User: The target is a probable Brix domain-containing ribosomal biogenesis protein from Pyrococcus abyssi, and the binder is an antibody Fv, numbered sequentially along each chain.

Target: MMLITTSHRPTRRTRSFGHDLERVFPNSLYMTRGKKTIQELLMEAYDRGYERLLIINVWKGNPLKMTFIKVHPDDWGYLGYLYLHGVKLQREMGFRGLNPIREDMPLVVTTAKRVGLDHLAFAQVFSELTTGKFVPRGDKSLLSIADKYNTDVLAVIERHPRGIVVNFYRLDVTKERAVGPLINVKIWIMEDGRRWDYKEAFGIKVKPRRKEGEAEEGARKDSH

Starting design: VH: QVELVQSGAEVKKPGESLKISCKGSGYSFTSYWIGWVRQAPGKGLEWMGIIYPGDSDTRYSPSFQGQVTISADKSISTAYLQWSSLKASDTAMYYCARLSGELLDAFDIWGQGTLVTVSS VL: DIALTQPASVSGSPGQSITISCTGTSSDVGGFDYVSWYQQHPGKAPKLMIYEVSNRPSGVSNRFSGSKSGNTASLTISGLQAEDEADYYCSSYTSDSTYVVFGGGTKLTVL

Computed backbone of the complex, before any changes:
Amino acid sequence: MMLITTSHRPTRRTRSFGHDLERVFPNSLYMTRGKKTIQELLMEAYDRGYERLLIINVWKGNPLKMTFIKVHPDDWGYLGYLYLHGVKLQREMGFRGLNPIREDMPLVVTTAKRVGLDHLAFAQVFSELTTGKFVPRGDKSLLSIADKYNTDVLAVIERHPRGIVVNFYRLDVTKERAVGPLINVKIWIMEDGRRWDYKEAFGIKVKPRRKEGEAEEGARKDSH
Amino acid sequence: QVELVQSGAEVKKPGESLKISCKGSGYSFTSYWIGWVRQAPGKGLEWMGIIYPGDSDTRYSPSFQGQVTISADKSISTAYLQWSSLKASDTAMYYCARLSGELLDAFDIWGQGTLVTVSS
Amino acid sequence: DIALTQPASVSGSPGQSITISCTGTSSDVGGFDYVSWYQQHPGKAPKLMIYEVSNRPSGVSNRFSGSKSGNTASLTISGLQAEDEADYYCSSYTSDSTYVVFGGGTKLTVL
Repeated sequence: MMLITTSHRPTRRTRSFGHDLERVFPNSLYMTRGKKTIQELLMEAYDRGYERLLIINVWKGNPLKMTFIKVHPDDWGYLGYLYLHGVKLQREMGFRGLNPIREDMPLVVTTAKRVGLDHLAFAQVFSELTTGKFVPRGDKSLLSIADKYNTDVLAVIERHPRGIVVNFYRLDVTKERAVGPLINVKIWIMEDGRRWDYKEAFGIKVKPRRKEGEAEEGARKDSH
Repeated sequence: QVELVQSGAEVKKPGESLKISCKGSGYSFTSYWIGWVRQAPGKGLEWMGIIYPGDSDTRYSPSFQGQVTISADKSISTAYLQWSSLKASDTAMYYCARLSGELLDAFDIWGQGTLVTVSS
Repeated sequence: DIALTQPASVSGSPGQSITISCTGTSSDVGGFDYVSWYQQHPGKAPKLMIYEVSNRPSGVSNRFSGSKSGNTASLTISGLQAEDEADYYCSSYTSDSTYVVFGGGTKLTVL
């Protein structure tokens, strides 16, 4: 499914997050970044038959960005980016020592019941980024969806007051609750121009810039 | 019996306001998306927007963004389509319809339609 | 403006089979299995005939069937009857900012 790595000089938490993703993305591999360049990682991913390269970027000790890259010998490119409020590791959710998924099964991407349009749009985006299969939730249980699509692993898109949550289920481990990792997304951006920002979605407004036409310099960078 | 019942036909002049209604019964109104669909005389179907009455999450087609207001009053199981200033080009049949589940699903229950005529 | 492409009209005699096409792009019909078909008689609301490409709602005759190949979905009506004379619309989920797109509609005439 995908080759998973980090930016250079990852922290223990970032490596743990990469390993947690390895345990919920079927037929995927976490690889130590070391001194490898993006080109070397793409060659490694291609030679191993992966369709995606995922890079987890670190900021102040936390995984804050996920970069998804299409793997192709002649037509590779950046697909999109997730900017994160944060993550919750499998061990922080009470699960340790889970085995990677070695069976040929799809990642199913679905939603919690009764979500908004932004969640449905992101479920589609996340399925494209991960090569997962998007399945509308409706009134269906996770067990019935998993049975229909012959999988044990589901990424479930959930509501959050300040973001969009991705939560992972491994039904071979437990049917009672998610195993994680949990990913809280604040911004997502696709290279084709589709995007979402939690500040816009929840009506968090930025103060207007001062009107041009007064004696100010032209090019200023926007405030954050 | 699941049904959507719309308000009656309207004859209006350009510049007037209008609010038409769509009342759901026989199902949990707050648990399904309601969409509005326009059909101009002799023309095809155009979706205008959609609302989730449970939390009022509302989305508009780009062609209708800022042209109409979609709202709901969940206490009376009713969705609304509203214009602040009608144009002659707003003359059309307007349907409300329920999605069978998520946005990707089909419109499984349709209201009978509300004919809106805008002429001077 | 992106609308799904349908033929303006199609005709057939009672007992024949006819097929109505609905052509989109990889961003809608080609990219997702969320194509629906609606039947509309004059003066009436649309009625859902097919959803998720090929599924029939309860109460819809098995004379109606749906399929998809590439960017083109198809509605097939077998054993054509006089009451099948109506307008038919396809629709699809789209990954762009429109979310839902309808076809232009096809008038079916039963000869």

What is the site like?

Advisor: It includes a helix spanning target Leu117 to Glu128, another around Ala201, and neighboring strands and loops rich in charged residues. The starting design, our first reference, has no reliable placement on the target. All structures and binding outcomes here are computed predictions, with no measurements behind them.

User: For the first trial, sum up the effect of VL Phe32Tyr, Ser54Thr and Asn55Tyr.

Advisor: None, as predicted. With these CDR-L1 and CDR-L2 changes, the antibody still lacks a dependable pose, so there are no contacts to interpret. The reference stays.

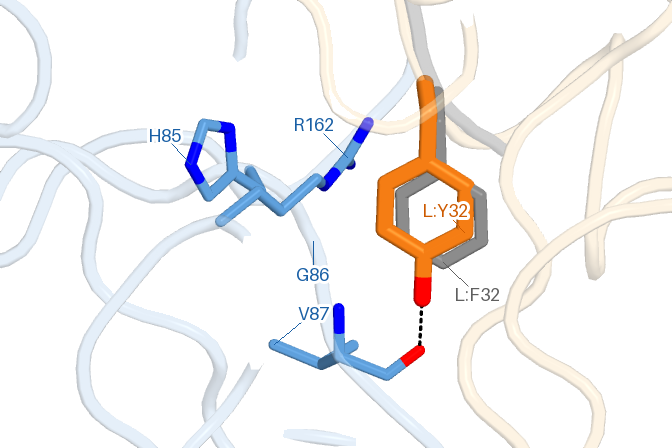
VL Phe32Tyr, with the old binder laid onto the new pose, shows the old side chain in gray, the new in orange, and target His85, Val87 and Arg162 in blue. Here and below, any dashes link polar atoms that lie close in one sampled model; the description keeps to bonds found in a majority of the models.

User: True or false: VH Arg59Tyr and Gly101Ser with VL Phe32Tyr would boost affinity.

Advisor: False; predicted affinity stays just as poor. Placement remains uncertain, and nothing carries forward.

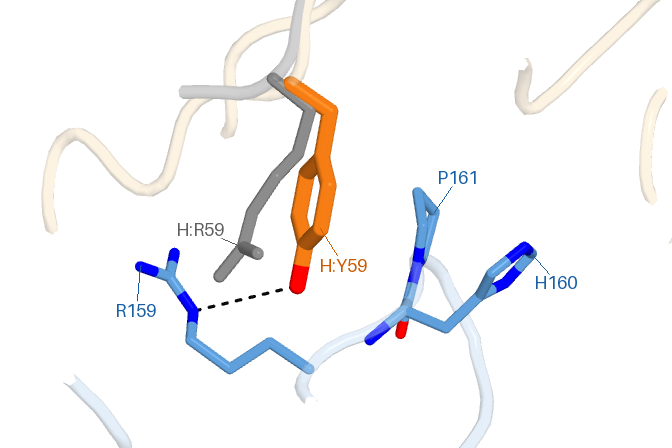
VH Arg59Tyr appears with target Arg159, His160 and Pro161, the old binder overlaid on the new pose.

User: How does binding shift, if at all, with VH Gly54Asp and VL Phe32Tyr?

Advisor: It doesn't shift in the prediction. The added CDR-H2 charge and CDR-L1 hydroxyl leave the pose unresolved, so the start remains the reference.

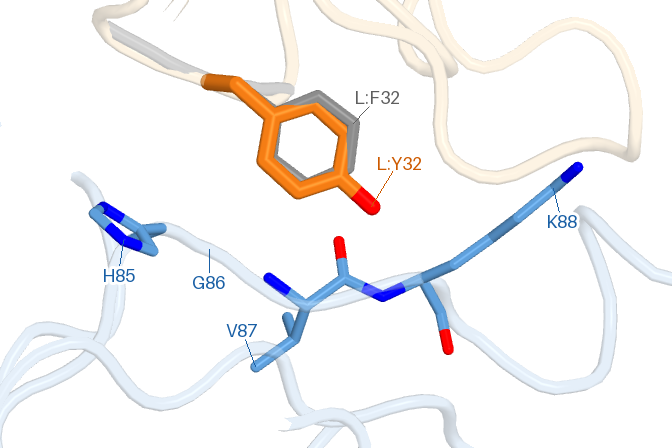
VL Phe32Tyr appears with target His85, Val87 and Lys88, the old binder overlaid on the new pose.

User: Do VH Arg59Tyr and Leu103Trp with VL Phe32Tyr improve complementarity?

Advisor: No, modelled binding is equally weak. The extra aromatic surface yields no trustworthy placement, and the changes are dropped.

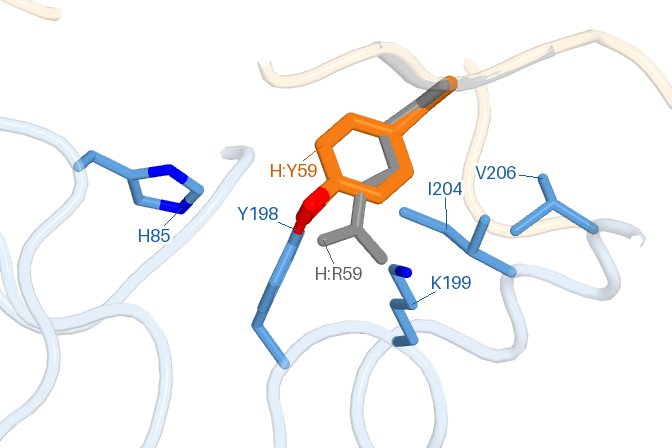
VH Arg59Tyr appears with target Tyr198, Lys199 and Ile204, the old binder overlaid on the new pose.

User: Would you estimate that VH Ser31Asp and Ile50Tyr with VL Phe32Tyr and Asp96Ser strengthen, weaken or preserve binding?

Advisor: They strengthen it greatly, by this estimate, and become the reference. A well-defined pose emerges. VH Tyr50 in CDR-H2 rests against target Leu117 and hydrogen-bonds to its backbone, a pairing that isoleucine's side chain cannot offer. VL Tyr32 lies against target Ala121 and Arg194.

VL Ser96 in CDR-L3 touches target Trp196 and Ala201 and hydrogen-bonds to Glu200 and the Asp197 backbone; the former aspartate might be repelled there. VH Asp31 only grazes target Arg114. This trial cannot divide the credit among the four.

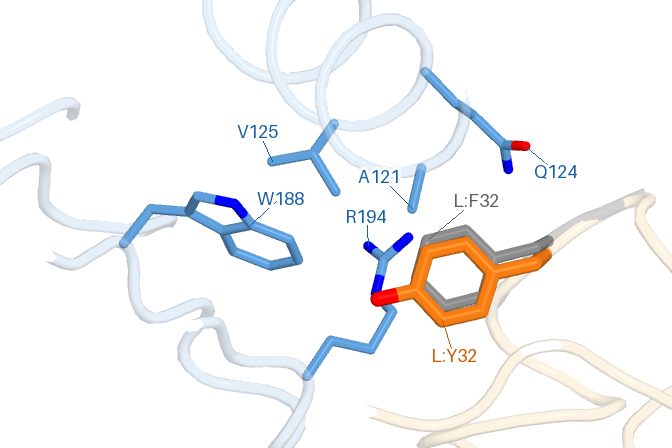
VL Phe32Tyr appears with target Ala121, Trp188 and Arg194, the old binder overlaid on the new pose.

User: What is the consequence of VH Tyr50Ile and Leu104Arg?

Advisor: None, or nearly so, in the prediction. VH position 50 loses its hold on target Leu117, but VL Tyr99 picks up both the packing and a backbone hydrogen bond there, leaving target Ala201. In CDR-H3, VH position 104 trades contact with target Leu120 and Gly138 for a hydrogen bond to the Lys113 backbone. These gains may offset the losses. The reference stays.

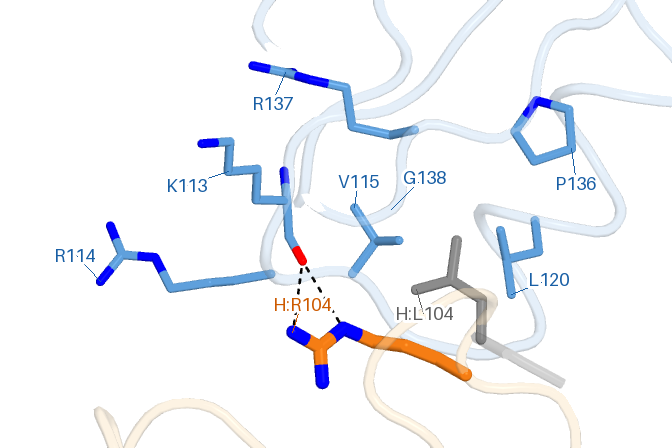
VH Leu104Arg is shown with target Lys113, Leu120 and Gly138.

User: True or false: VH Tyr50Ile with VL Tyr34Trp would raise affinity.

Advisor: False; predicted affinity falls sharply, and neither change is kept. In the reference, these tyrosines lie against target Leu117 and Leu120 respectively, each hydrogen-bonding to the backbone. The variant has no reliable pose. Tryptophan may be too bulky here, but losing VH Tyr50 could be explanation enough.

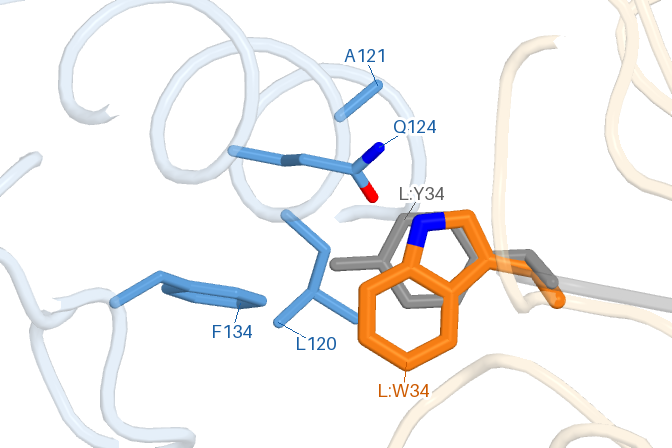
VL Tyr34Trp is shown with target Leu120, Ala121, Gln124 and Phe134.

User: Does binding shift with VH Tyr50Ile and VL Tyr32Trp?

Advisor: It shifts far downward in the model, so the reference stands. The pose that sets VH Tyr50 on target Leu117 and VL Tyr32 against target Ala121 and Arg194 gives way to an uncertain one. Again, the tryptophan's own effect cannot be separated out.

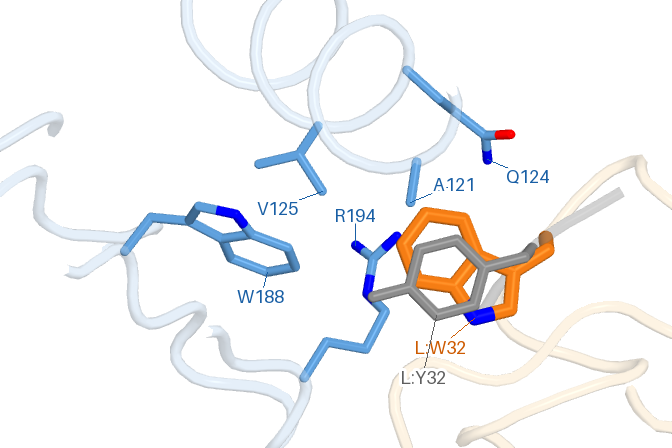
VL Tyr32Trp is shown with target Ala121, Trp188 and Arg194.

User: Do VH Leu99His and Leu103Val with VL Tyr99Leu improve the fit?

Advisor: No, predicted binding is about the same, and the reference stays. VH His99 only brushes target Leu117, where leucine packs, and VL Leu99 gives up tyrosine's hydrogen bonds to target Asp118 and the Ala201 backbone. VH Arg59 also loses its salt bridge to target Asp118. In possible compensation, VH Val103 reaches target Pro136, and VH Glu102 pairs with target Lys140.

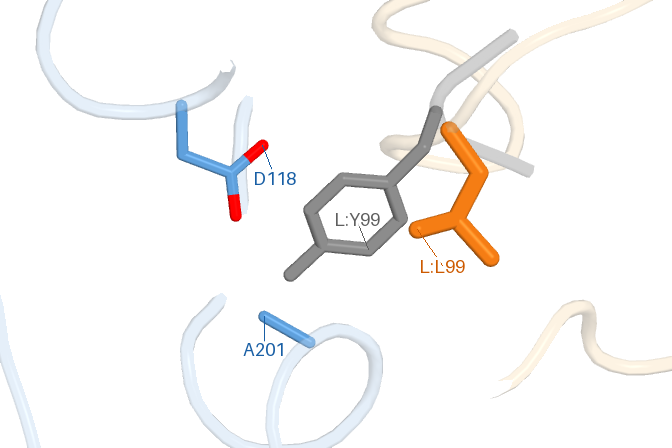
VL Tyr99Leu is shown with target Asp118 and Ala201.

User: What is your estimate for VH Leu103Val and Asp105Pro with VL Ser26Arg, Tyr34Phe and Tyr99Leu?

Advisor: Much stronger binding, by this estimate, and all five enter the reference. VH Pro105 settles against target Leu117, which aspartate only skims. VL Leu99 joins it there, giving up tyrosine's bonds to target Asp118 and Ala201, while VL Tyr93 gains one to Asp118.

VL Phe34 loses the backbone hydrogen bond to target Leu120 but contacts Ala121 and Phe134 as well as Leu120. VL Arg26 turns serine's faint contact with target Asp192 into a salt bridge, though near the like-charged Arg194. More nonpolar cover for the helix plausibly helps, but no change is isolated here.

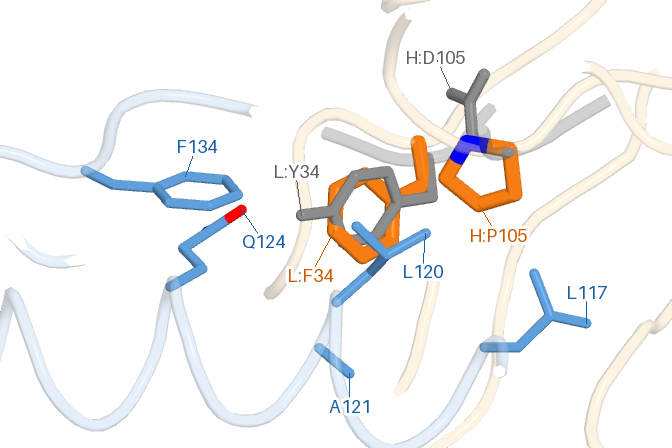
VL Tyr34Phe and VH Asp105Pro are shown with target Leu117, Leu120, Ala121 and Phe134.

User: Describe the binding consequence of VL Phe34Tyr.

Advisor: Decline, by prediction. Tyrosine retains the contacts with target Leu120, Ala121 and Phe134 and restores the hydrogen bond to the Leu120 backbone. That bond may not repay the cost of stripping water from the hydroxyl in this nonpolar patch. The reference keeps phenylalanine.

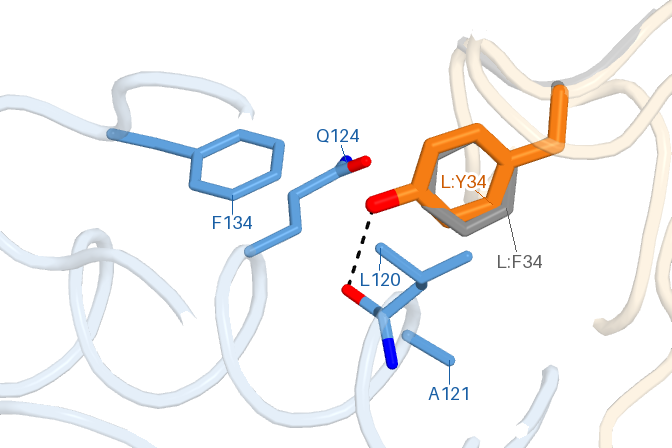
VL Phe34Tyr is shown with target Leu120, Ala121 and Phe134.

User: True or false: VL Phe34Met would boost affinity.

Advisor: True, predicted affinity goes up, and this becomes the reference. Methionine keeps target Leu120 and Ala121 and exchanges Phe134 for Leu117. Its flexible, nonpolar chain may follow the helix better than a rigid ring. Elsewhere, VL Arg26 gains a salt bridge to target Glu128, while the VL Gly31 backbone loses a hydrogen bond to target Gln124.

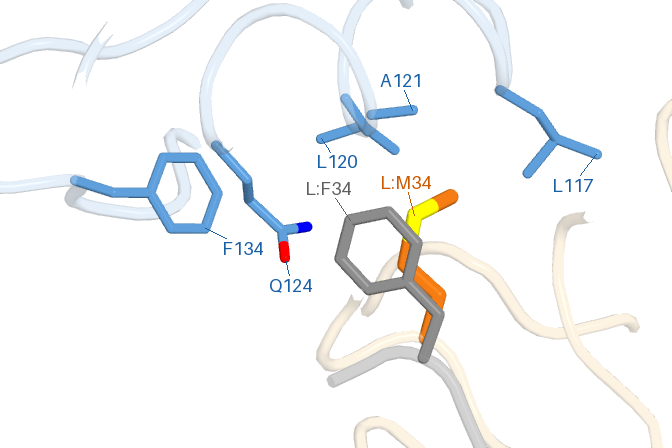
VL Phe34Met is shown with target Leu117, Leu120, Ala121 and Phe134.

User: How, if at all, does binding move with VH Asp55Trp and Glu102His?

Advisor: It hardly moves in the model, and the reference holds. VH Trp55 replaces a salt bridge to target Arg159 with packing along Arg159, His160 and Pro161. VH His102 stays against target Asp139 without glutamate's like charge. However, VH Arg59 lets go of target Ala201, and VH Pro105 of target Leu117, so gains and losses may cancel.

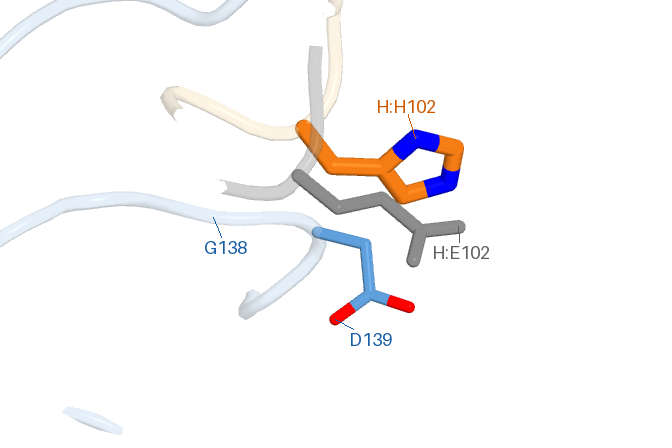
VH Glu102His is shown with target Gly138 and Asp139.

User: Does VH Tyr50Ile alone improve complementarity?

Advisor: No, predicted binding worsens greatly, and the change is dropped. Without the ring on target Leu117 and the hydrogen bond to its backbone, no dependable pose remains. The earlier variant that tolerates isoleucine has VH Arg104, plus VL Tyr99 to take over that bond. The side chain of VL Leu99 cannot do so, which may explain the difference.

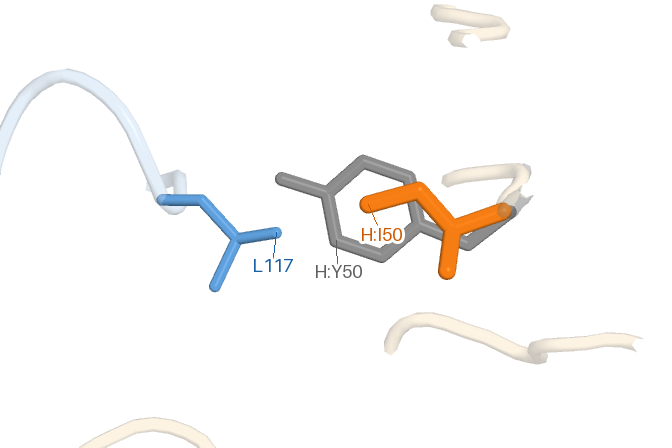
VH Tyr50Ile appears with target Leu117, the old binder overlaid on the new pose.

User: Which design is best overall?

Advisor: The current reference, predicted to bind far better than the start. It carries VH Ser31Asp, Ile50Tyr, Leu103Val and Asp105Pro, with VL Ser26Arg, Phe32Tyr, Tyr34Met, Asp96Ser and Tyr99Leu.

Final design: VH: QVELVQSGAEVKKPGESLKISCKGSGYSFTDYWIGWVRQAPGKGLEWMGYIYPGDSDTRYSPSFQGQVTISADKSISTAYLQWSSLKASDTAMYYCARLSGEVLPAFDIWGQGTLVTVSS VL: DIALTQPASVSGSPGQSITISCTGTRSDVGGYDMVSWYQQHPGKAPKLMIYEVSNRPSGVSNRFSGSKSGNTASLTISGLQAEDEADYYCSSYTSSSTLVVFGGGTKLTVL

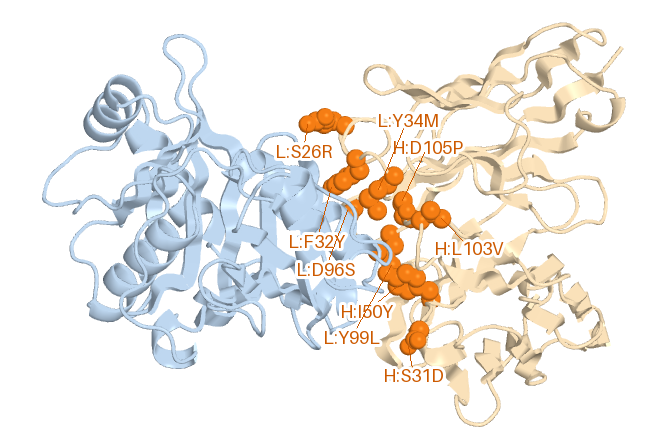
The final complex shows the target in pale blue and the binder in pale orange, with side chains that differ from the start as orange spheres.

User: What does this target want from a binder?

Advisor: The predictions favor nonpolar cover over target Leu117, Leu120 and Ala121. The clearest preferences are tyrosine at VH 50, which both packs and bonds to the backbone, and methionine over phenylalanine over tyrosine at VL 34. VH Leu99 and Pro105 and VL Tyr93 and Leu99 also surround target Leu117, while VL Tyr32 covers target Ala121.

Complementary charges border this core, though none is tested alone: VH Asp55 and Asp57 meet target Arg159, VH Arg59 meets target Asp118, and VL Arg26 meets target Glu128 and Asp192.

The predictions argue against a hydroxyl at VL 34 and against removing VH Tyr50 without a substitute for its contacts. They offer no support for tryptophan at VL 32 or 34, although both appear only alongside VH Tyr50Ile.